# Designing a minibinder against bacterial flavoredoxin

The site considered here on bacterial flavoredoxin poses a problem of mixed chemistry. Much of it consists of loops, whose exposed backbone offers hydrogen bonds, while aromatic and aliphatic side chains lie among charges of both signs. A binder must cover the nonpolar surface while accommodating the polar groups around it.

Target sequence: MDHGFETVKPERLHENPFQLIGQEWMLVTAGTLGAFNTMTANWGGMGVLWNRPVTFVFVRPQRYTFQFMNRAETFTLSFFERRYREALSFCGSHSGRAVDKMAATGLTPIAVEPDAVTFQQARLVFVCRKLYAQDLEGDAFTVPEVAADIYPSHDYHRLFIGEVLTVLAAKRTTAVT

Starting design, a helical minibinder of 63 residues: SKEERLKIIEKAKEDLKAGRISLEEGNKILIEQISKLLKEDVEKAEEIGKEATRLSIEIFRRQ

Computed backbone of the complex, before any changes:
């Protein structure tokens, strides 16, 4: 079986990225079974760059997931239905090991190709190959007030650009009545 | 211990390959032991985590 997912071409997606990322939020997950970490993110993007579908992921250096994102060749972005909002809030506000987060939230990690982890409960998953990583730089802000507001401690996000290798969408299940 | 953890990991991998435990059962064991190994030896844990991930995918495809 396919864990209840089907493959979808990125260009067939109908989701609005502002709603998907900014309102529904996502889990950014890097690493493999047993050696992964995850965090909730509500900043990011997706589009086309270098003639391929890509995602833009931002991680602050103090997040535990940061080191996993730096070491891994692949990562996933996982999106969930509204009923998992408390689980996402937990993963965004708590530091620590992925297994402790899974125990607290009930999320079930599953393996996906290549060498990546997502969650059985996700409704939409982007499996990404990391192509590029670069720290945001304070002197690159053409509106300095943005940097002053967001980065008073100078903990600039590292940008990770990932090529979308696979989009997994949860198969629709039974009636809603 | 680290040595005992590695033995449990190898047994779980063998049991999965042989069909003696379910994928769900095997993954729970592997995730638990590898996450403990991650605190002791990051490079080894990542190596074994990669192996476990690939095995999980392979076994899932047979079902």

The binder's second helix lays I31, I34, S35 and L38 over the target loop L33–A35 and nearby F68, V99 and P109. Its third helix runs from target R71, past T32 and the strand bearing A111 and V112, to the target's N-terminus, forming salt bridges with R71, D115 and E113.

All structures and effects on binding described here come from a computational model, not from experiment. Each variant is made from, and compared with, the best design so far, called the reference. Mutations always refer to the binder.

## 1. K50→R and T53→F

Together, K50→R and T53→F cause a large decrease in predicted affinity. In the reference, these third-helix residues hydrogen-bond to the target loop, K50 at T32 and T53 at the backbone of L33, and both lie against target D115. The variant has no reliable modelled pose. Phenylalanine removes a hydroxyl and adds bulk, a plausible cause, but its effect cannot be separated from that of the arginine.

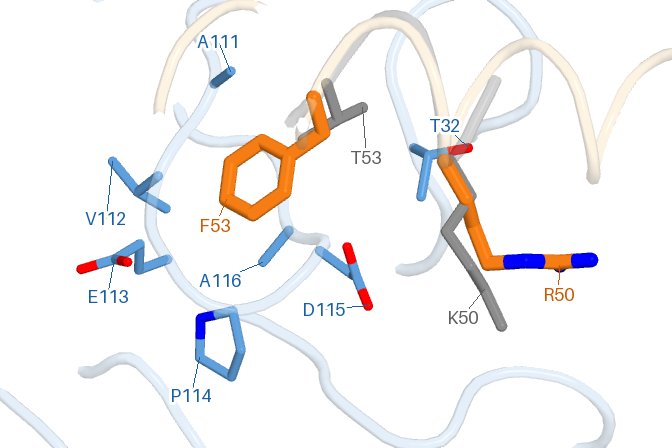
K50→R and T53→F, laid onto the earlier pose near target T32, A111 and D115, with old side chains gray, new ones orange and target residues blue. Each close-up shows one of several predicted models, with close polar atoms joined by dashes; the text counts only contacts that most of the models share.

## 2. V42→E

The V42→E variant ranks lower than the reference. V42, early in the third helix, only grazes target R71. Glutamate might be expected to pair with that arginine, but the model settles on no dependable arrangement, so the contacts leave the loss unexplained.

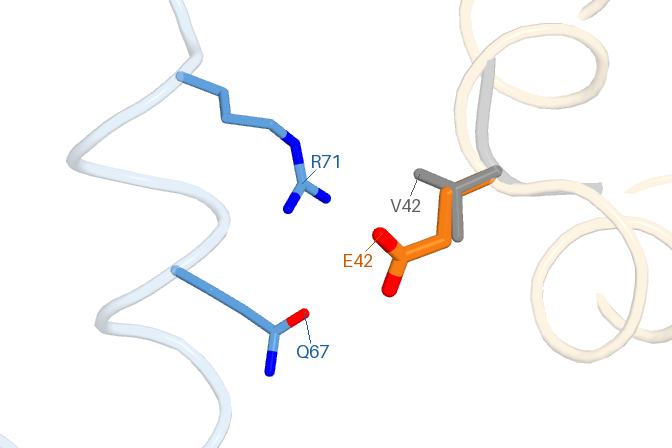
V42→E beside target Q67 and R71.

## 3. F60→Q

With F60→Q, predicted affinity increases greatly, and this variant becomes the reference. Near the end of the third helix, F60 rests on the target's M1, D2 and H3. Glutamine keeps contact with M1 and H3 and adds a hydrogen bond to the backbone of target A111. A slender, flexible side chain may fit between terminus and strand more easily than a rigid ring.

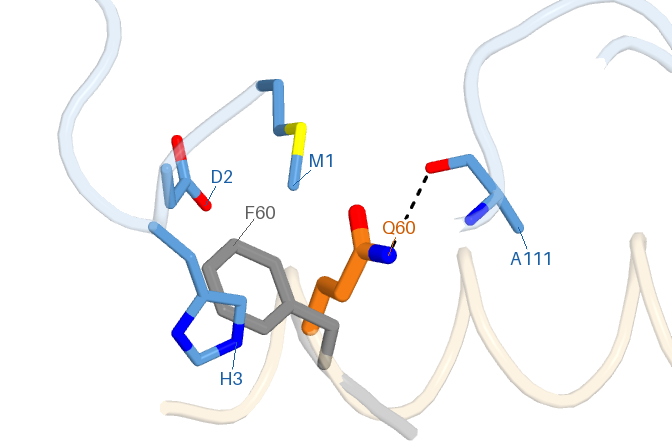
F60→Q with target M1, D2, H3 and A111.

## 4. G49→T

G49→T comes out far behind in the prediction. This third-helix glycine makes only light contact with target T32 and L33, and with threonine the complex cannot be placed confidently. The absence of a side chain probably lets the helix approach the loop, an approach that a β-branched residue would obstruct.

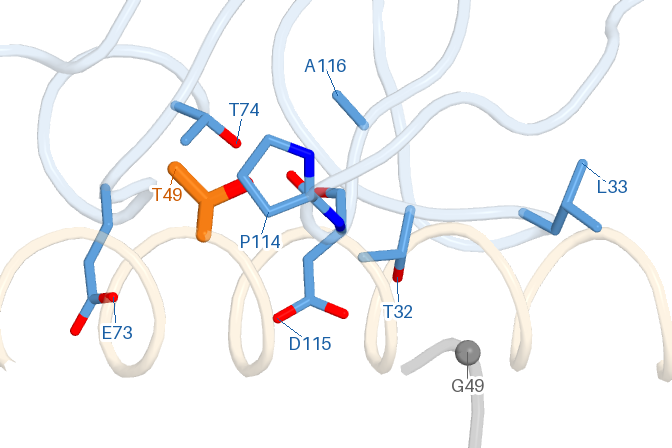
G49→T laid onto the earlier pose near target T32, L33 and D115.

## 5. K39→Q and R61→K

The pair K39→Q and R61→K ranks higher, and both mutations are carried forward. K39, on the second helix, holds a positive charge close to target R97; glutamine keeps the contact without the repulsion. On the third helix, lysine preserves the salt bridge that R61 makes with target E113. Relief of repulsion is the more obvious explanation, although neither mutation is tested alone.

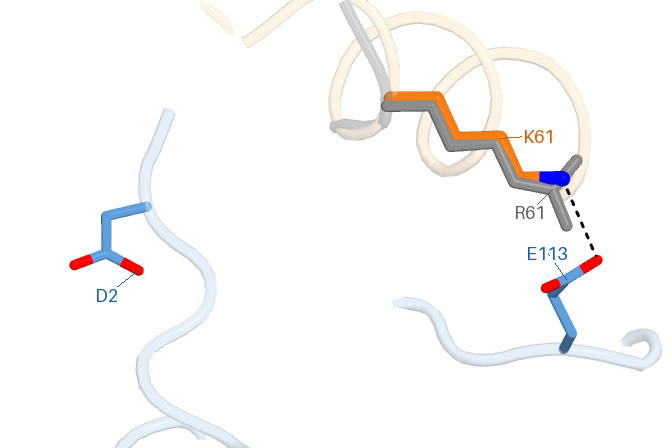
R61→K with target D2 and E113.

## 6. E46→R

Predicted affinity falls steeply with E46→R. In the reference, this third-helix glutamate forms a salt bridge with target R71. The variant yields no trustworthy pose, but replacing an attraction with two neighbouring positive charges is a likely reason for the loss.

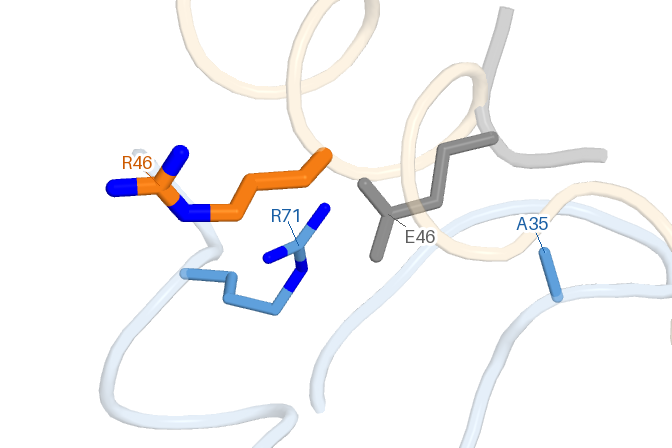
E46→R laid onto the earlier pose near target A35 and R71.

## 7. L23→M and L38→F

Combining L23→M and L38→F, both in the second helix, gives a design that ranks much worse. L23 brushes target M1, whereas methionine makes no persistent contact. F38 lies against target A35 and F68, just as leucine does. The ring may be too bulky there, but the contacts change little and do not identify which mutation is responsible.

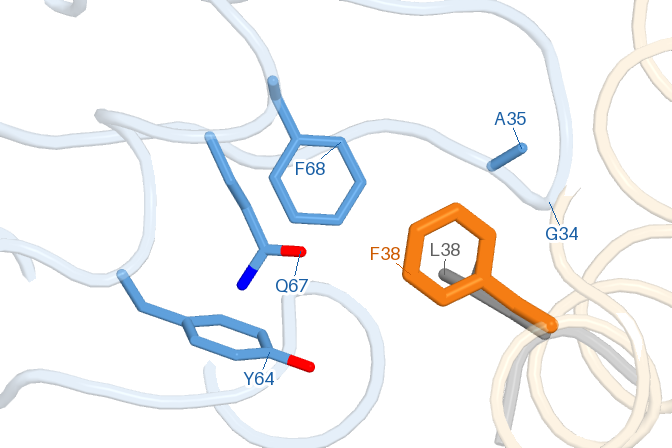
L38→F among target G34, A35, Y64, Q67 and F68.

## 8. G49→R

G49→R ranks far below the reference. The glycine's light touch on target T32 and L33 again gives way to an uncertain pose. Since threonine and arginine differ widely in shape and charge, their shared outcome suggests that there is little room for a side chain.

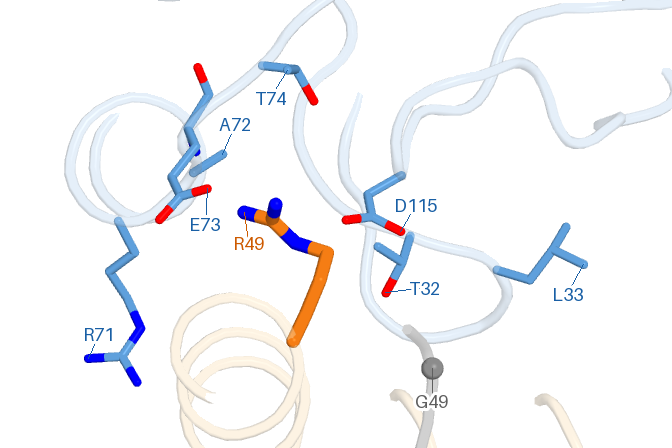
G49→R laid onto the earlier pose near target T32, L33, R71 and D115.

## 9. V42→W

V42→W increases predicted affinity and is adopted into the reference. Where valine scarcely reaches target R71, tryptophan spreads across Y64, Q67, F68 and R71 on the target helix. The broad indole probably covers aromatic surface that valine is too short to reach and that glutamate is too polar to suit.

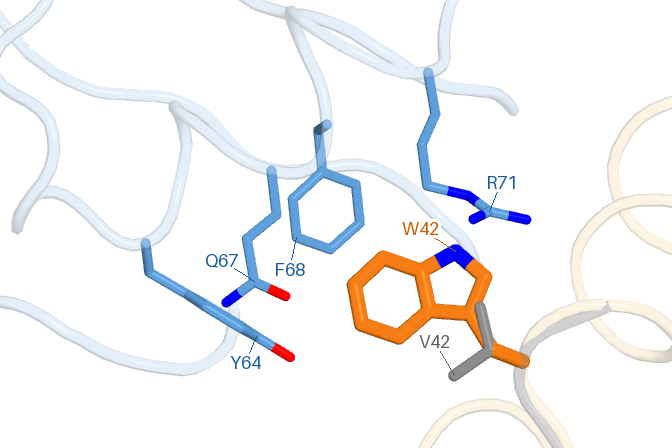
V42→W with target Y64, Q67, F68 and R71.

## 10. S35→I

A large decrease in predicted affinity follows S35→I. This second-helix serine touches target V99 and makes a main-chain hydrogen bond with target G34. Isoleucine contacts both residues, but the hydrogen bond disappears. Its branched side chain may hold the two backbones apart, at a cost that nonpolar contact does not repay.

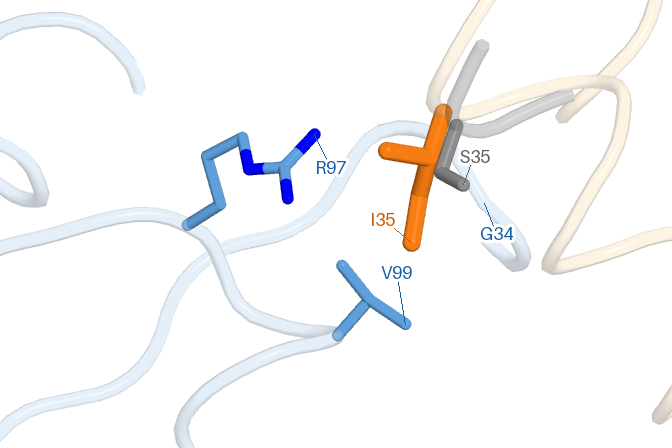
S35→I beside target G34, R97 and V99.

## 11. A45→Y

The A45→Y variant ranks much lower. A45, in the third helix, has only marginal contact with target A35, and the tyrosine variant lacks a well-defined pose. The contacts offer no explanation, though a large ring could disturb the packing of the binder's own helices.

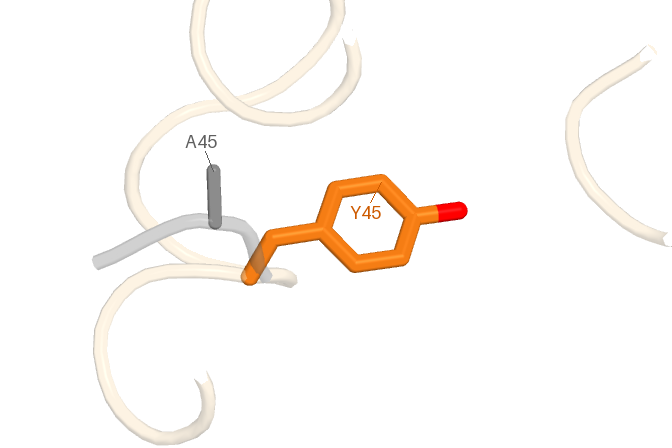
A45→Y, with no target residue close enough to be drawn.

## 12. I34→M and K50→D

I34→M with K50→D falls far behind in the prediction. In the reference, both positions meet the same target loop: I34 sits against G34, and K50 has a backbone hydrogen bond with T32. No convincing pose emerges for the variant. Methionine changes the packing shape, while aspartate brings negative charge near target D115, and either could contribute.

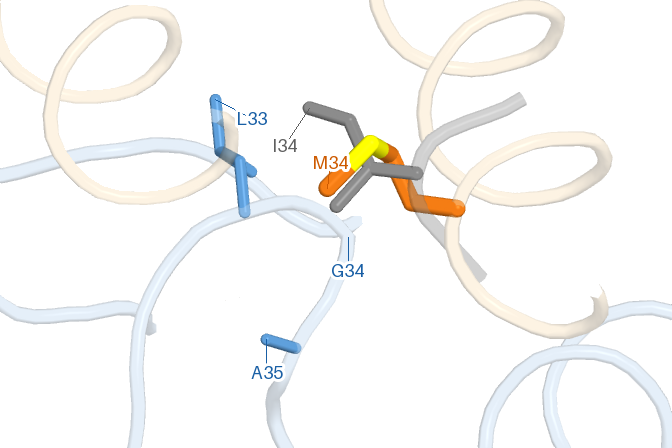
I34→M beside target L33, G34 and A35.

## 13. Q60→M

Q60→M leaves predicted affinity essentially unchanged, so glutamine stays. Methionine gives up the hydrogen bond to target A111 but lies against that residue, M1 and H3; binder I34 also gains contact with target A35. The hydrogen bond therefore appears replaceable. What glutamine and methionine share, unlike phenylalanine, is a flexible, unbranched chain that reaches A111.

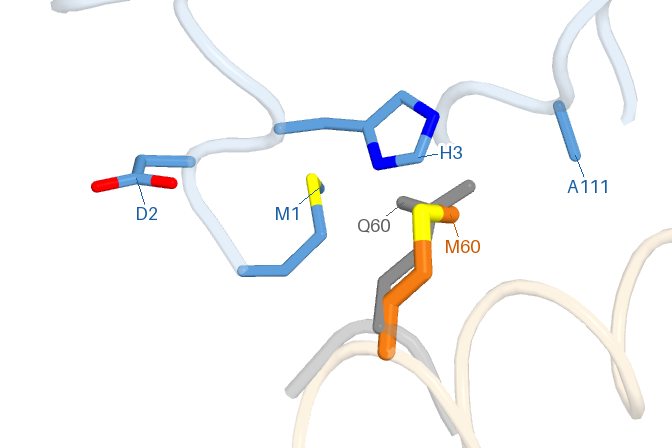
Q60→M with target M1, D2, H3 and A111.

## 14. E46→W

The E46→W variant ranks level with the reference and is not retained. Tryptophan trades the salt bridge with target R71 for packing against G31, F68, R71 and A72. Binder E43 takes over the salt bridge, and binder G49 and T53 gain contacts with target T32, but W42 loses touch with Y64 and R71. These gains and losses seem to cancel.

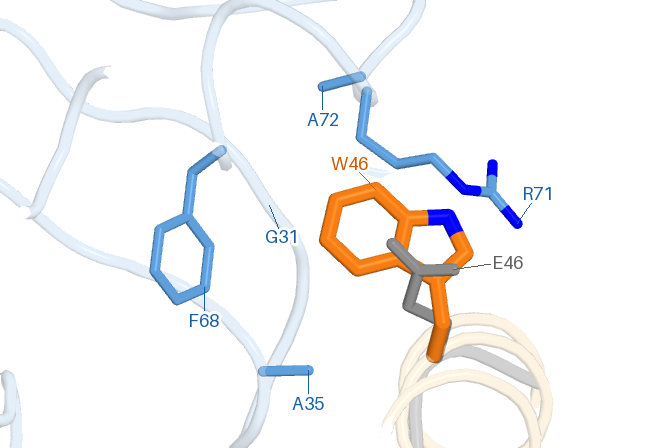
E46→W among target G31, A35, F68, R71 and A72.

## 15. W42→L and K50→H

Predicted affinity drops sharply when W42→L and K50→H are combined. The reference has W42 against target Y64, Q67, F68 and R71, and K50 hydrogen-bonded to T32; the variant cannot be positioned with confidence. Leucine presumably covers less of the aromatic patch, but the histidine may also matter.

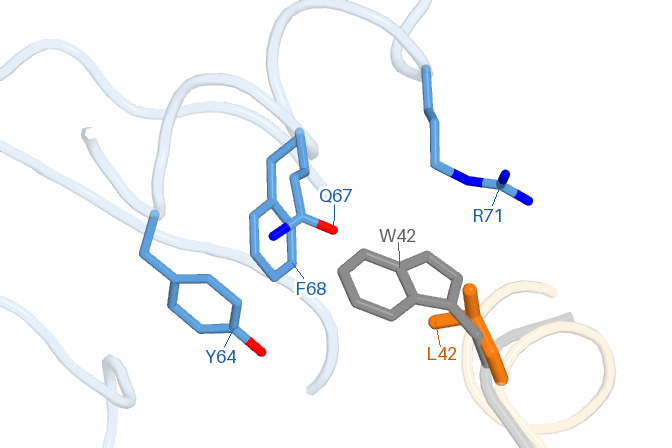
W42→L laid onto the earlier pose near target Y64, Q67, F68 and R71.

## 16. E46→R

Repeated with W42 present, E46→R ranks worse than the reference. This time a pose is obtained, in which R46 presses against target R71, replacing the salt bridge with like charges. Binder G49 gains a backbone hydrogen bond to target T32, while W42 loses contact with Y64. Since neutral tryptophan is tolerated at position 46, repulsion is the likeliest cause.

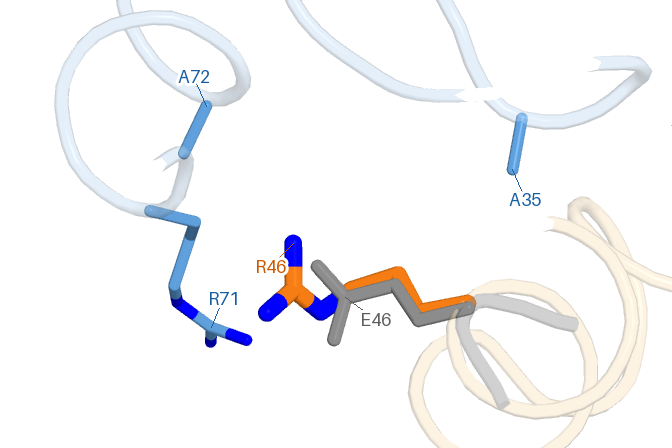
E46→R beside target A35, R71 and A72.

## The final design

The best design overall is variant 9, which carries K39→Q, V42→W, F60→Q and R61→K. It ranks far higher than the starting design, and its interface is predicted with confidence.

Final sequence: SKEERLKIIEKAKEDLKAGRISLEEGNKILIEQISKLLQEDWEKAEEIGKEATRLSIEIQKRQ

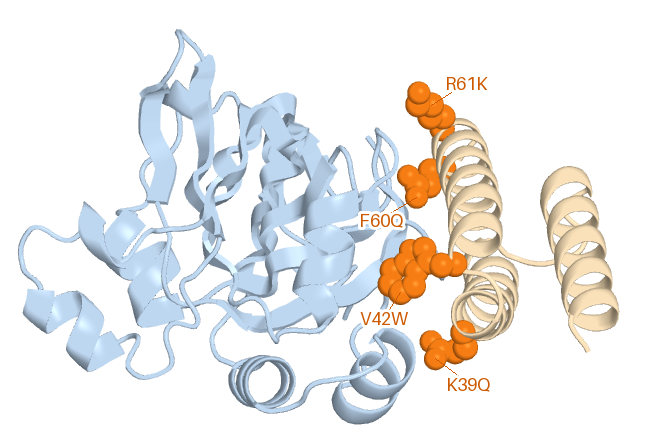
The final complex, with the target pale blue, the binder pale orange and side chains that differ from the start shown as orange spheres.

## What the target wants from a binder

At the target loop T32–A35, the predictions favor a close approach, with glycine at binder position 49, serine at 35 and alanine nearby at 45. Larger residues tried at these positions all rank much lower. Binder I31, I34 and L38 supply aliphatic packing, while K50 and T53 supply hydrogen bonds. Of these, all but the untested I31 are mutated only in pairs, so their individual requirements remain uncertain.

Away from that loop, the predictions favor a large aromatic residue at 42, over target Y64 and F68, and a flexible glutamine or methionine at 60, reaching A111. Binder I57 covers the adjoining strand.

The favored charge pattern places glutamate at 46, opposite target R71, although tryptophan does about as well. Positive residues at 54 and 61 pair with target D115 and E113, and a neutral residue at 39 probably suits R97. The features to avoid are positive charge facing the target's arginines, glutamate at 42, phenylalanine at 60 and, above all, added bulk where the binder's backbone meets the loop.